The target is a cytochrome c oxidase subunit from Clupeocephala, or possibly one domain of it: MAEDIKTKLENYRTAPFDARFPNQNQTRNCWSNYLDYHRCQKALEAKGEDTLPCQWYKRVYTSLCPISWVQKWDDQRAEGTFPGKI

The starting binder is a nanobody of 124 residues: AVQLQASGGGFVQPGGSLRLSCAASGFTFDNYAIGWFRQAPGKEREFVSYIIIPIDYTYYEDSVKGRFTISRDNSKNTVYLQMNSLRAEDTATYYCAAARYFYLFREEEAIDYWGQGTQVTVSS

Co-folded model of the target and the binder:
Amino acid sequence: MAEDIKTKLENYRTAPFDARFPNQNQTRNCWSNYLDYHRCQKALEAKGEDTLPCQWYKRVYTSLCPISWVQKWDDQRAEGTFPGKI
Amino acid sequence: AVQLQASGGGFVQPGGSLRLSCAASGFTFDNYAIGWFRQAPGKEREFVSYIIIPIDYTYYEDSVKGRFTISRDNSKNTVYLQMNSLRAEDTATYYCAAARYFYLFREEEAIDYWGQGTQVTVSS
Repeated sequence: MAEDIKTKLENYRTAPFDARFPNQNQTRNCWSNYLDYHRCQKALEAKGEDTLPCQWYKRVYTSLCPISWVQKWDDQRAEGTFPGKI
Repeated sequence: AVQLQASGGGFVQPGGSLRLSCAASGFTFDNYAIGWFRQAPGKEREFVSYIIIPIDYTYYEDSVKGRFTISRDNSKNTVYLQMNSLRAEDTATYYCAAARYFYLFREEEAIDYWGQGTQVTVSS
């Protein structure tokens, strides 16, 4: 189970197409996946479930988001100033 | 129109097996979690299992773990629930469900599409 999924996650190189975010909306695509990663982590941890599948969202936003935006948002979450609802 | 068609229910004796199918029309599963809920008479609908289609990650409610197996066939746009070692308490109407936010799958409000139920009755 976990070994096959870890291999699939490691093999993703680019974000798959998502019909909610056509090409011109990639900033929104980036933001949405960043939020979903952290929402997924929080939700599954609260249920005591394996958080490994949340890494799907992280692979997607890492492909879409500028590194500087991710670093800024990570800092904001640590400081309590992050504007998104998680 | 988007539809999820659940089928494969029936009557079976305890210890028996059934395979449920959930076929999609009007959309494809590509970025969804697909799974099953069930509702016994007089009880609330409860989560059974889901599969995250892009990565084939499966998850099961504890009471069915080891007896039920969820799988998919993308060429037929279909998800299966193989139910083995059936017990009387598995008797319920089984509903196929699809959601884009798999981490909310247990919450009925987060389900984007519901199928019509298929009845499973486990009785001697």

The site is mostly helical. Target residues C40, A43, L44, P53, W56 and Y57 offer a largely nonpolar surface, alongside the charged D36, R39, K47 and E49. At the start, the binder's CDR2 loop lies over target P53 and W56, while its CDR3 loop reaches the stretch from target D36 to E49. Every structure and binding effect here is a model's prediction, and none is an experimental finding. Each variant is made from the best design so far, which we call the baseline.

We begin in CDR2, with Y50->K and D56->F together. The pair is predicted to weaken binding. Binder K50 makes a salt bridge to target E49, which the tyrosine only grazed, but F56 gives up the aspartate's salt bridge to target K8. Binder Y101 also loses its hydrogen bond to target R20. New hydrogen bonds to target D50 apparently do not compensate, though we cannot divide the blame between the edits.

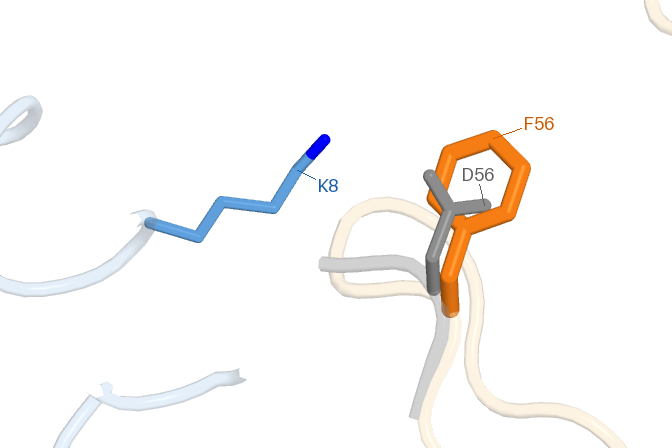
D56->F beside target K8, with the old side chain in gray, the new one in orange and the target in blue. Each close-up shows one of several predicted models, with close polar atoms joined by dashes; the discussion ignores those that don't recur across predictions.

Next is Y103->N, in CDR3, and the modelled interface deteriorates sharply. The tyrosine lies against target D36, R39, C40, A43, L44 and Y57, and hydrogen-bonds to D36. With asparagine, the binder cannot be placed reliably. A small polar side chain probably leaves too much of that surface uncovered.

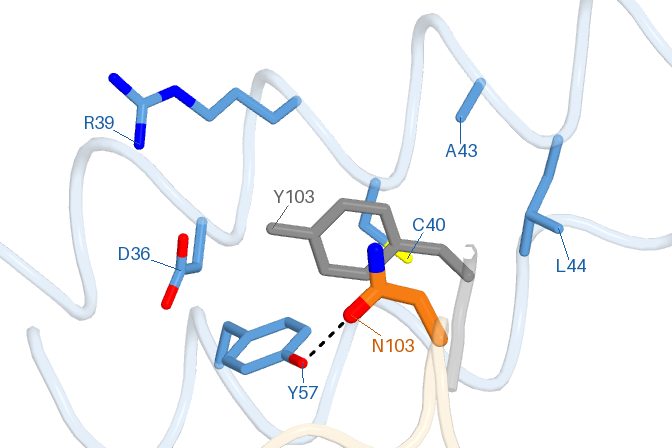
Y103->N among target D36, R39, C40, A43, L44 and Y57.

Further along CDR3, R106->Y comes out behind in the prediction. The arginine forms a salt bridge with target E49. Tyrosine rests against target K47 and E49 but has no charge to offer, and binder Y101 again loses its bond to target R20. The charge pair seems worth more than the added packing.

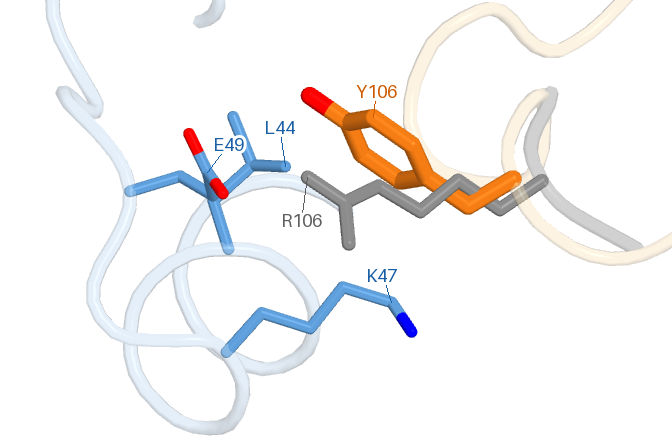
R106->Y near target L44, K47 and E49.

Still working from the starting design, we take P54->G and D56->G in CDR2. Together they are predicted to strengthen binding. The contacts do not readily explain it: the proline's packing against target W56 and the aspartate's salt bridge to target K8 both disappear, while binder I55 settles against K8. Glycines may let the loop relax, but neither edit can claim the credit alone. Both go into the baseline.

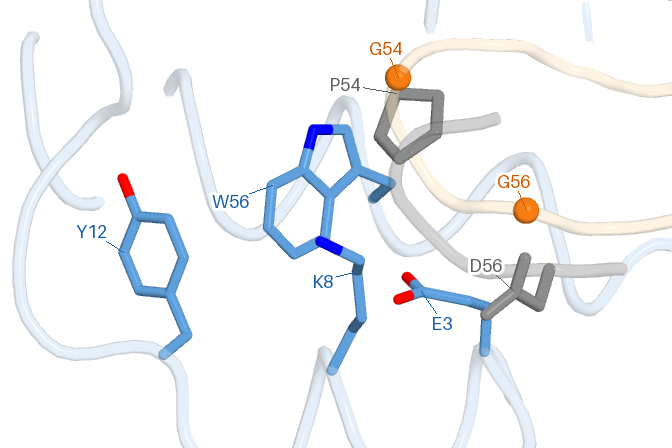
P54->G and D56->G with target E3, K8, Y12 and W56.

With Y101->R in CDR3, the modelled interface improves. The tyrosine leaned on target D36, whereas the arginine only brushes target D36 and Y57. The benefit may be indirect, because the whole binder shifts. Its R100 leaves the like charge of target R20 and forms a salt bridge with D36, its D30 meets target W56, and its own Y57 meets target L52. R101 is carried forward with the glycines.

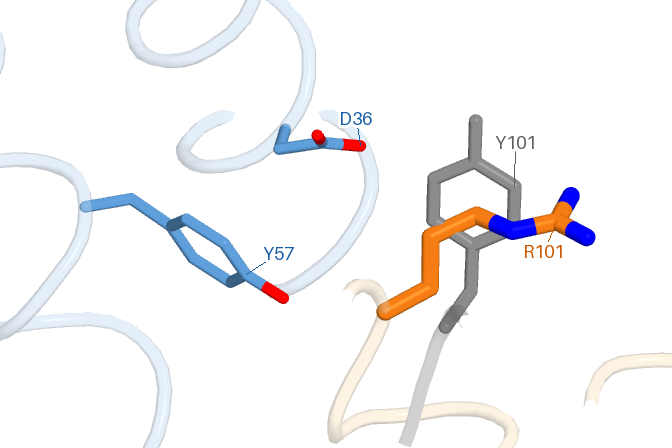
Y101->R beside target D36 and Y57.

Now we combine D30->P in CDR1 with Y103->H in CDR3, and this variant falls far behind in the prediction. Histidine reaches target D36, C40 and Y57, but no longer covers R39, A43 or L44. Proline keeps only slight contact with target W56, and the binder moves, lifting its I52 and I55 off target P53. The smaller ring is a plausible cause, although the proline may contribute.

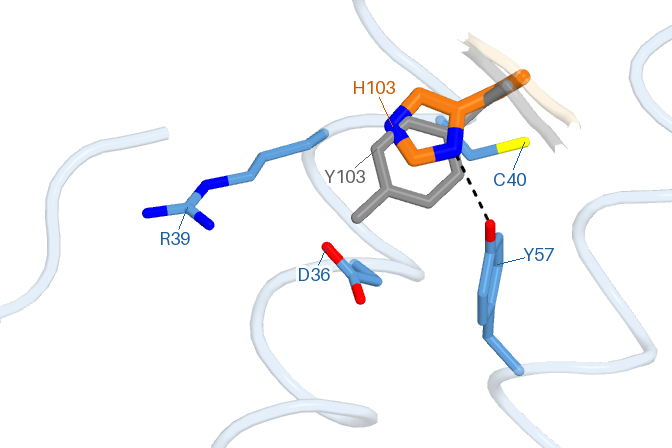
Y103->H with target D36, R39, C40 and Y57, the old binder laid onto the new pose.

The neighbouring CDR3 edit, F102->Q, is predicted to weaken binding. In the baseline, phenylalanine sits against the rings of target W56 and Y57. Glutamine keeps the contact and backbone hydrogen bond with Y57 but lets go of W56, and binder Y103 loses its hydrogen bonds to target D36 and K47. A polar amide appears to suit this aromatic patch less well.

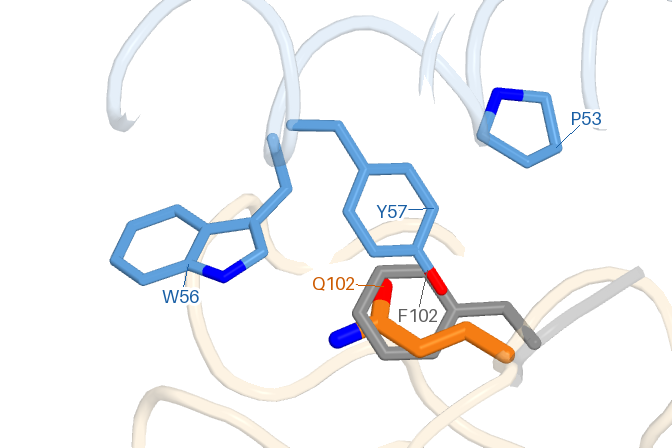
F102->Q with target P53, W56 and Y57, the old binder superimposed on the new pose.

At the same position we try F102->W, and the modelled interface deteriorates. Tryptophan still meets target W56 and Y57, but the backbone hydrogen bond is gone. Binder D30 also parts from target W56, and binder Y57 from target L52. The larger ring may be pushing the surrounding loops out of place.

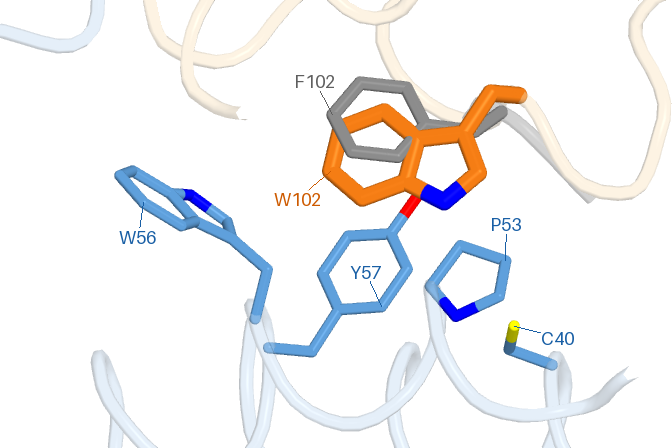
F102->W with target C40, P53, W56 and Y57, the old binder laid onto the new pose.

Returning to position 103, Y103->R is predicted to weaken binding greatly. No dependable bound arrangement emerges, so there are no new contacts to inspect. Arginine could in principle pair with target D36, but it would replace a well-seated aromatic ring with a positive charge near target R39 and the nonpolar A43 and L44. That is probably a poor exchange.

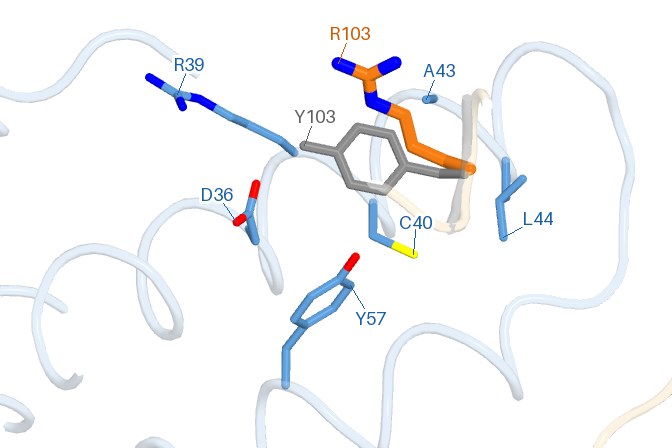
Y103->R with target D36, R39, C40, A43, L44 and Y57, the variant laid onto the earlier design's pose.

In CDR1, D30->E leaves predicted binding about the same. Both acidic side chains lie against target W56, so the extra methylene seems to be tolerated without adding anything. The baseline keeps D30.

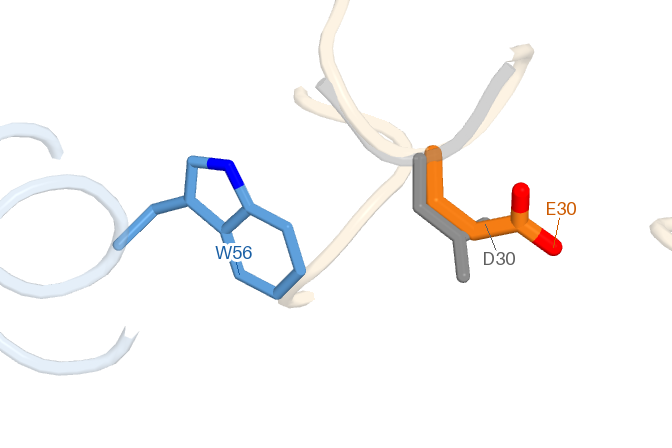
D30->E beside target W56.

Back in CDR3, F102->E comes out far behind in the prediction. Where phenylalanine nestled against target W56 and Y57, glutamate yields no trustworthy placement of the binder. Burying a charge against those rings is likely to cost even more than burying neutral glutamine.

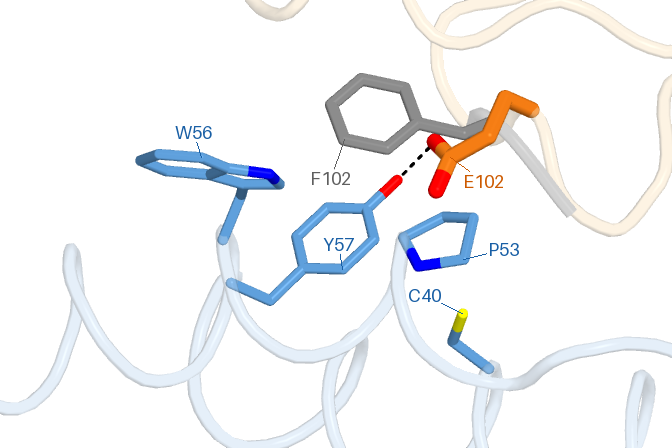
F102->E near target C40, P53, W56 and Y57.

G54->P restores the original proline in CDR2, and the prediction is essentially level with the baseline. Glycine only skimmed target W56 and R59, while proline contacts target Y12 and W56 and makes a backbone hydrogen bond to Y12. However, binder D30 and F102 both come away from W56, so gains and losses may cancel. G54 stays, although it appears dispensable in this background.

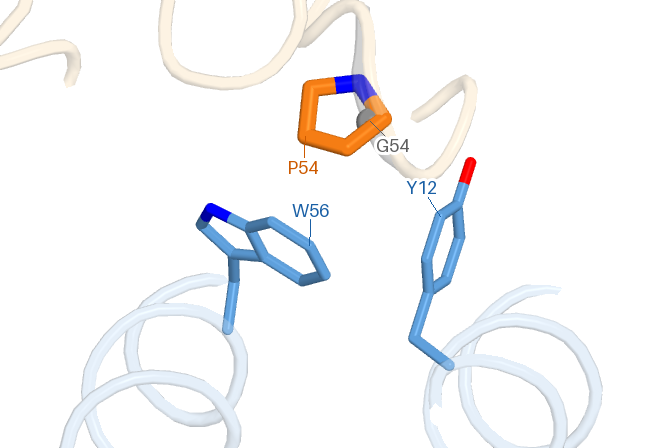
G54->P with target Y12 and W56, the old binder superimposed on the new pose.

Pairing G54->P with D30->S in CDR1 also makes little difference to predicted binding. Proline rests on target W56, while serine has only a glancing contact there. Binder F102 trades W56 for target C40 and P53. This looks like another redistribution of contacts, and neither edit is kept.

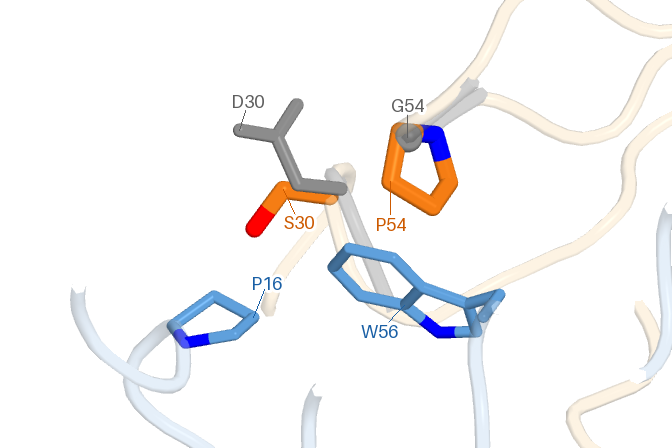
G54->P and D30->S with target P16 and W56, the old binder laid onto the new pose.

The CDR3 edit R101->S is predicted to weaken binding. Serine, like arginine, scarcely reaches target D36 and Y57, so local contacts do not explain the difference. The pose does change: binder D30, I52 and Y57 lose their hold on target W56, P53 and L52, respectively, and the binder's framework R72 approaches the like charge of target K8. Arginine at 101 may matter for the orientation it encourages.

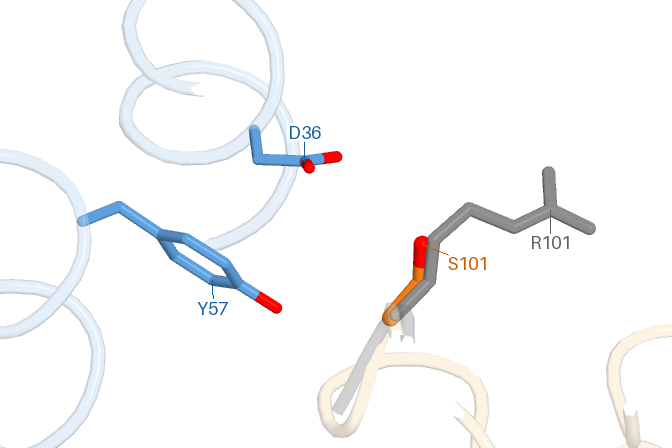
R101->S with target D36 and Y57, the old binder superimposed on the new pose.

One residue earlier we make R100->S, and the modelled interface deteriorates. Serine retains the backbone hydrogen bond to target Y57 and finds a hydrogen bond to target R20, but the salt bridge to target D36 is lost. The binder shifts and sheds the same D30, I52 and Y57 contacts. That salt bridge plausibly helps hold the loops in register.

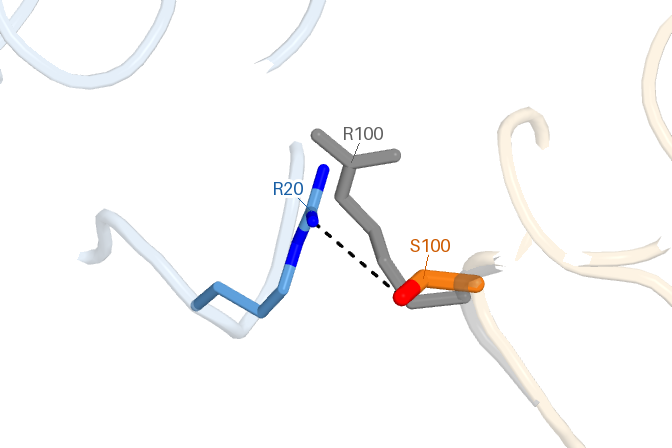
R100->S with target R20, the old binder laid onto the new pose.

A variant carrying N31->F in CDR1 and R101->N in CDR3 comes out far behind in the prediction. Binder N31 was just within reach of target W56, whereas F31 lies against target P16, F17 and D18. N101 makes little contact, like the arginine before it. In the shifted pose, binder D30 and F102 leave W56, and binder R72 nears target K8. Either edit could be drawing the binder away from its baseline position.

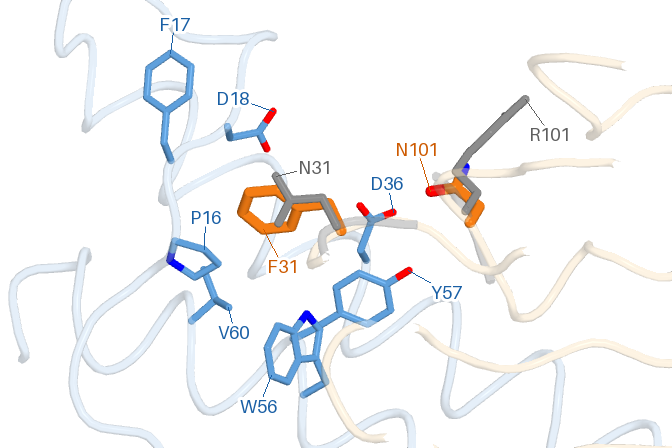
N31->F and R101->N with target P16, F17, D18, D36, W56, Y57 and V60, the old binder laid onto the new pose.

Again in CDR3, Y103->W is predicted to strengthen binding. Tryptophan covers the same target residues as tyrosine, namely D36, R39, C40, A43, L44 and Y57, although the hydrogen bond to D36 and the backbone bond to target K47 are gone. Set beside asparagine, histidine and arginine, this suggests that a broad, largely nonpolar ring matters more here than those bonds. W103 joins the baseline.

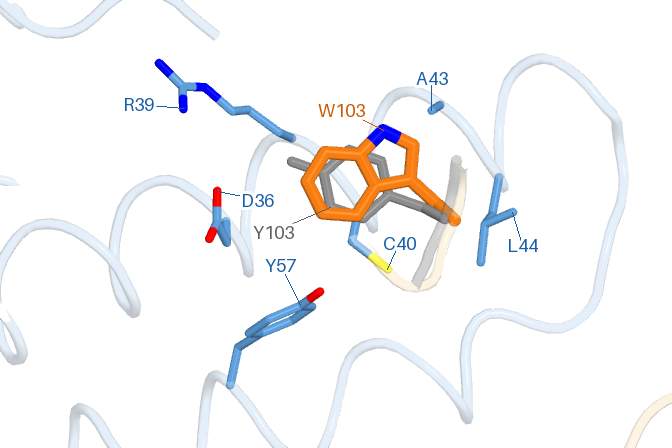
Y103->W among target D36, R39, C40, A43, L44 and Y57.

The best design overall carries P54->G, D56->G, Y101->R and Y103->W. It comes out far ahead of the start in the prediction, and its interface is modelled with confidence.

Its sequence is: AVQLQASGGGFVQPGGSLRLSCAASGFTFDNYAIGWFRQAPGKEREFVSYIIIGIGYTYYEDSVKGRFTISRDNSKNTVYLQMNSLRAEDTATYYCAAARRFWLFREEEAIDYWGQGTQVTVSS

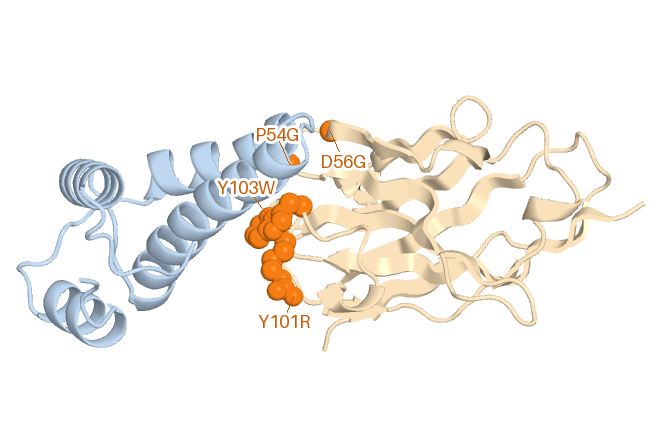
The whole final complex, with the target in pale blue, the binder in pale orange and the side chains that differ from the start as orange spheres.

So what does this target want from a binder? The predictions favor an interface carried by CDR3. Position 103 needs a large aromatic against the surface around target C40, A43 and L44, with tryptophan the best of those tried. Position 102 prefers phenylalanine against target W56 and Y57. Arginines at 100 and 106 pair with target D36 and E49, and arginine is also favored at 101, apparently through its effect on the pose.

Around that core, binder I52, I55 and Y57 cover the patch formed by target L52, P53 and W56, while binder D30 and N31 hydrogen-bond to W56. Glycines at 54 and 56 are favored as a pair, although 54 also accepts proline, and 30 accepts glutamate. The predictions argue against small polar or charged residues at 103, against polar, acidic or bulkier ones at 102, and against giving up the CDR3 arginines, even for a replacement that makes new contacts of its own.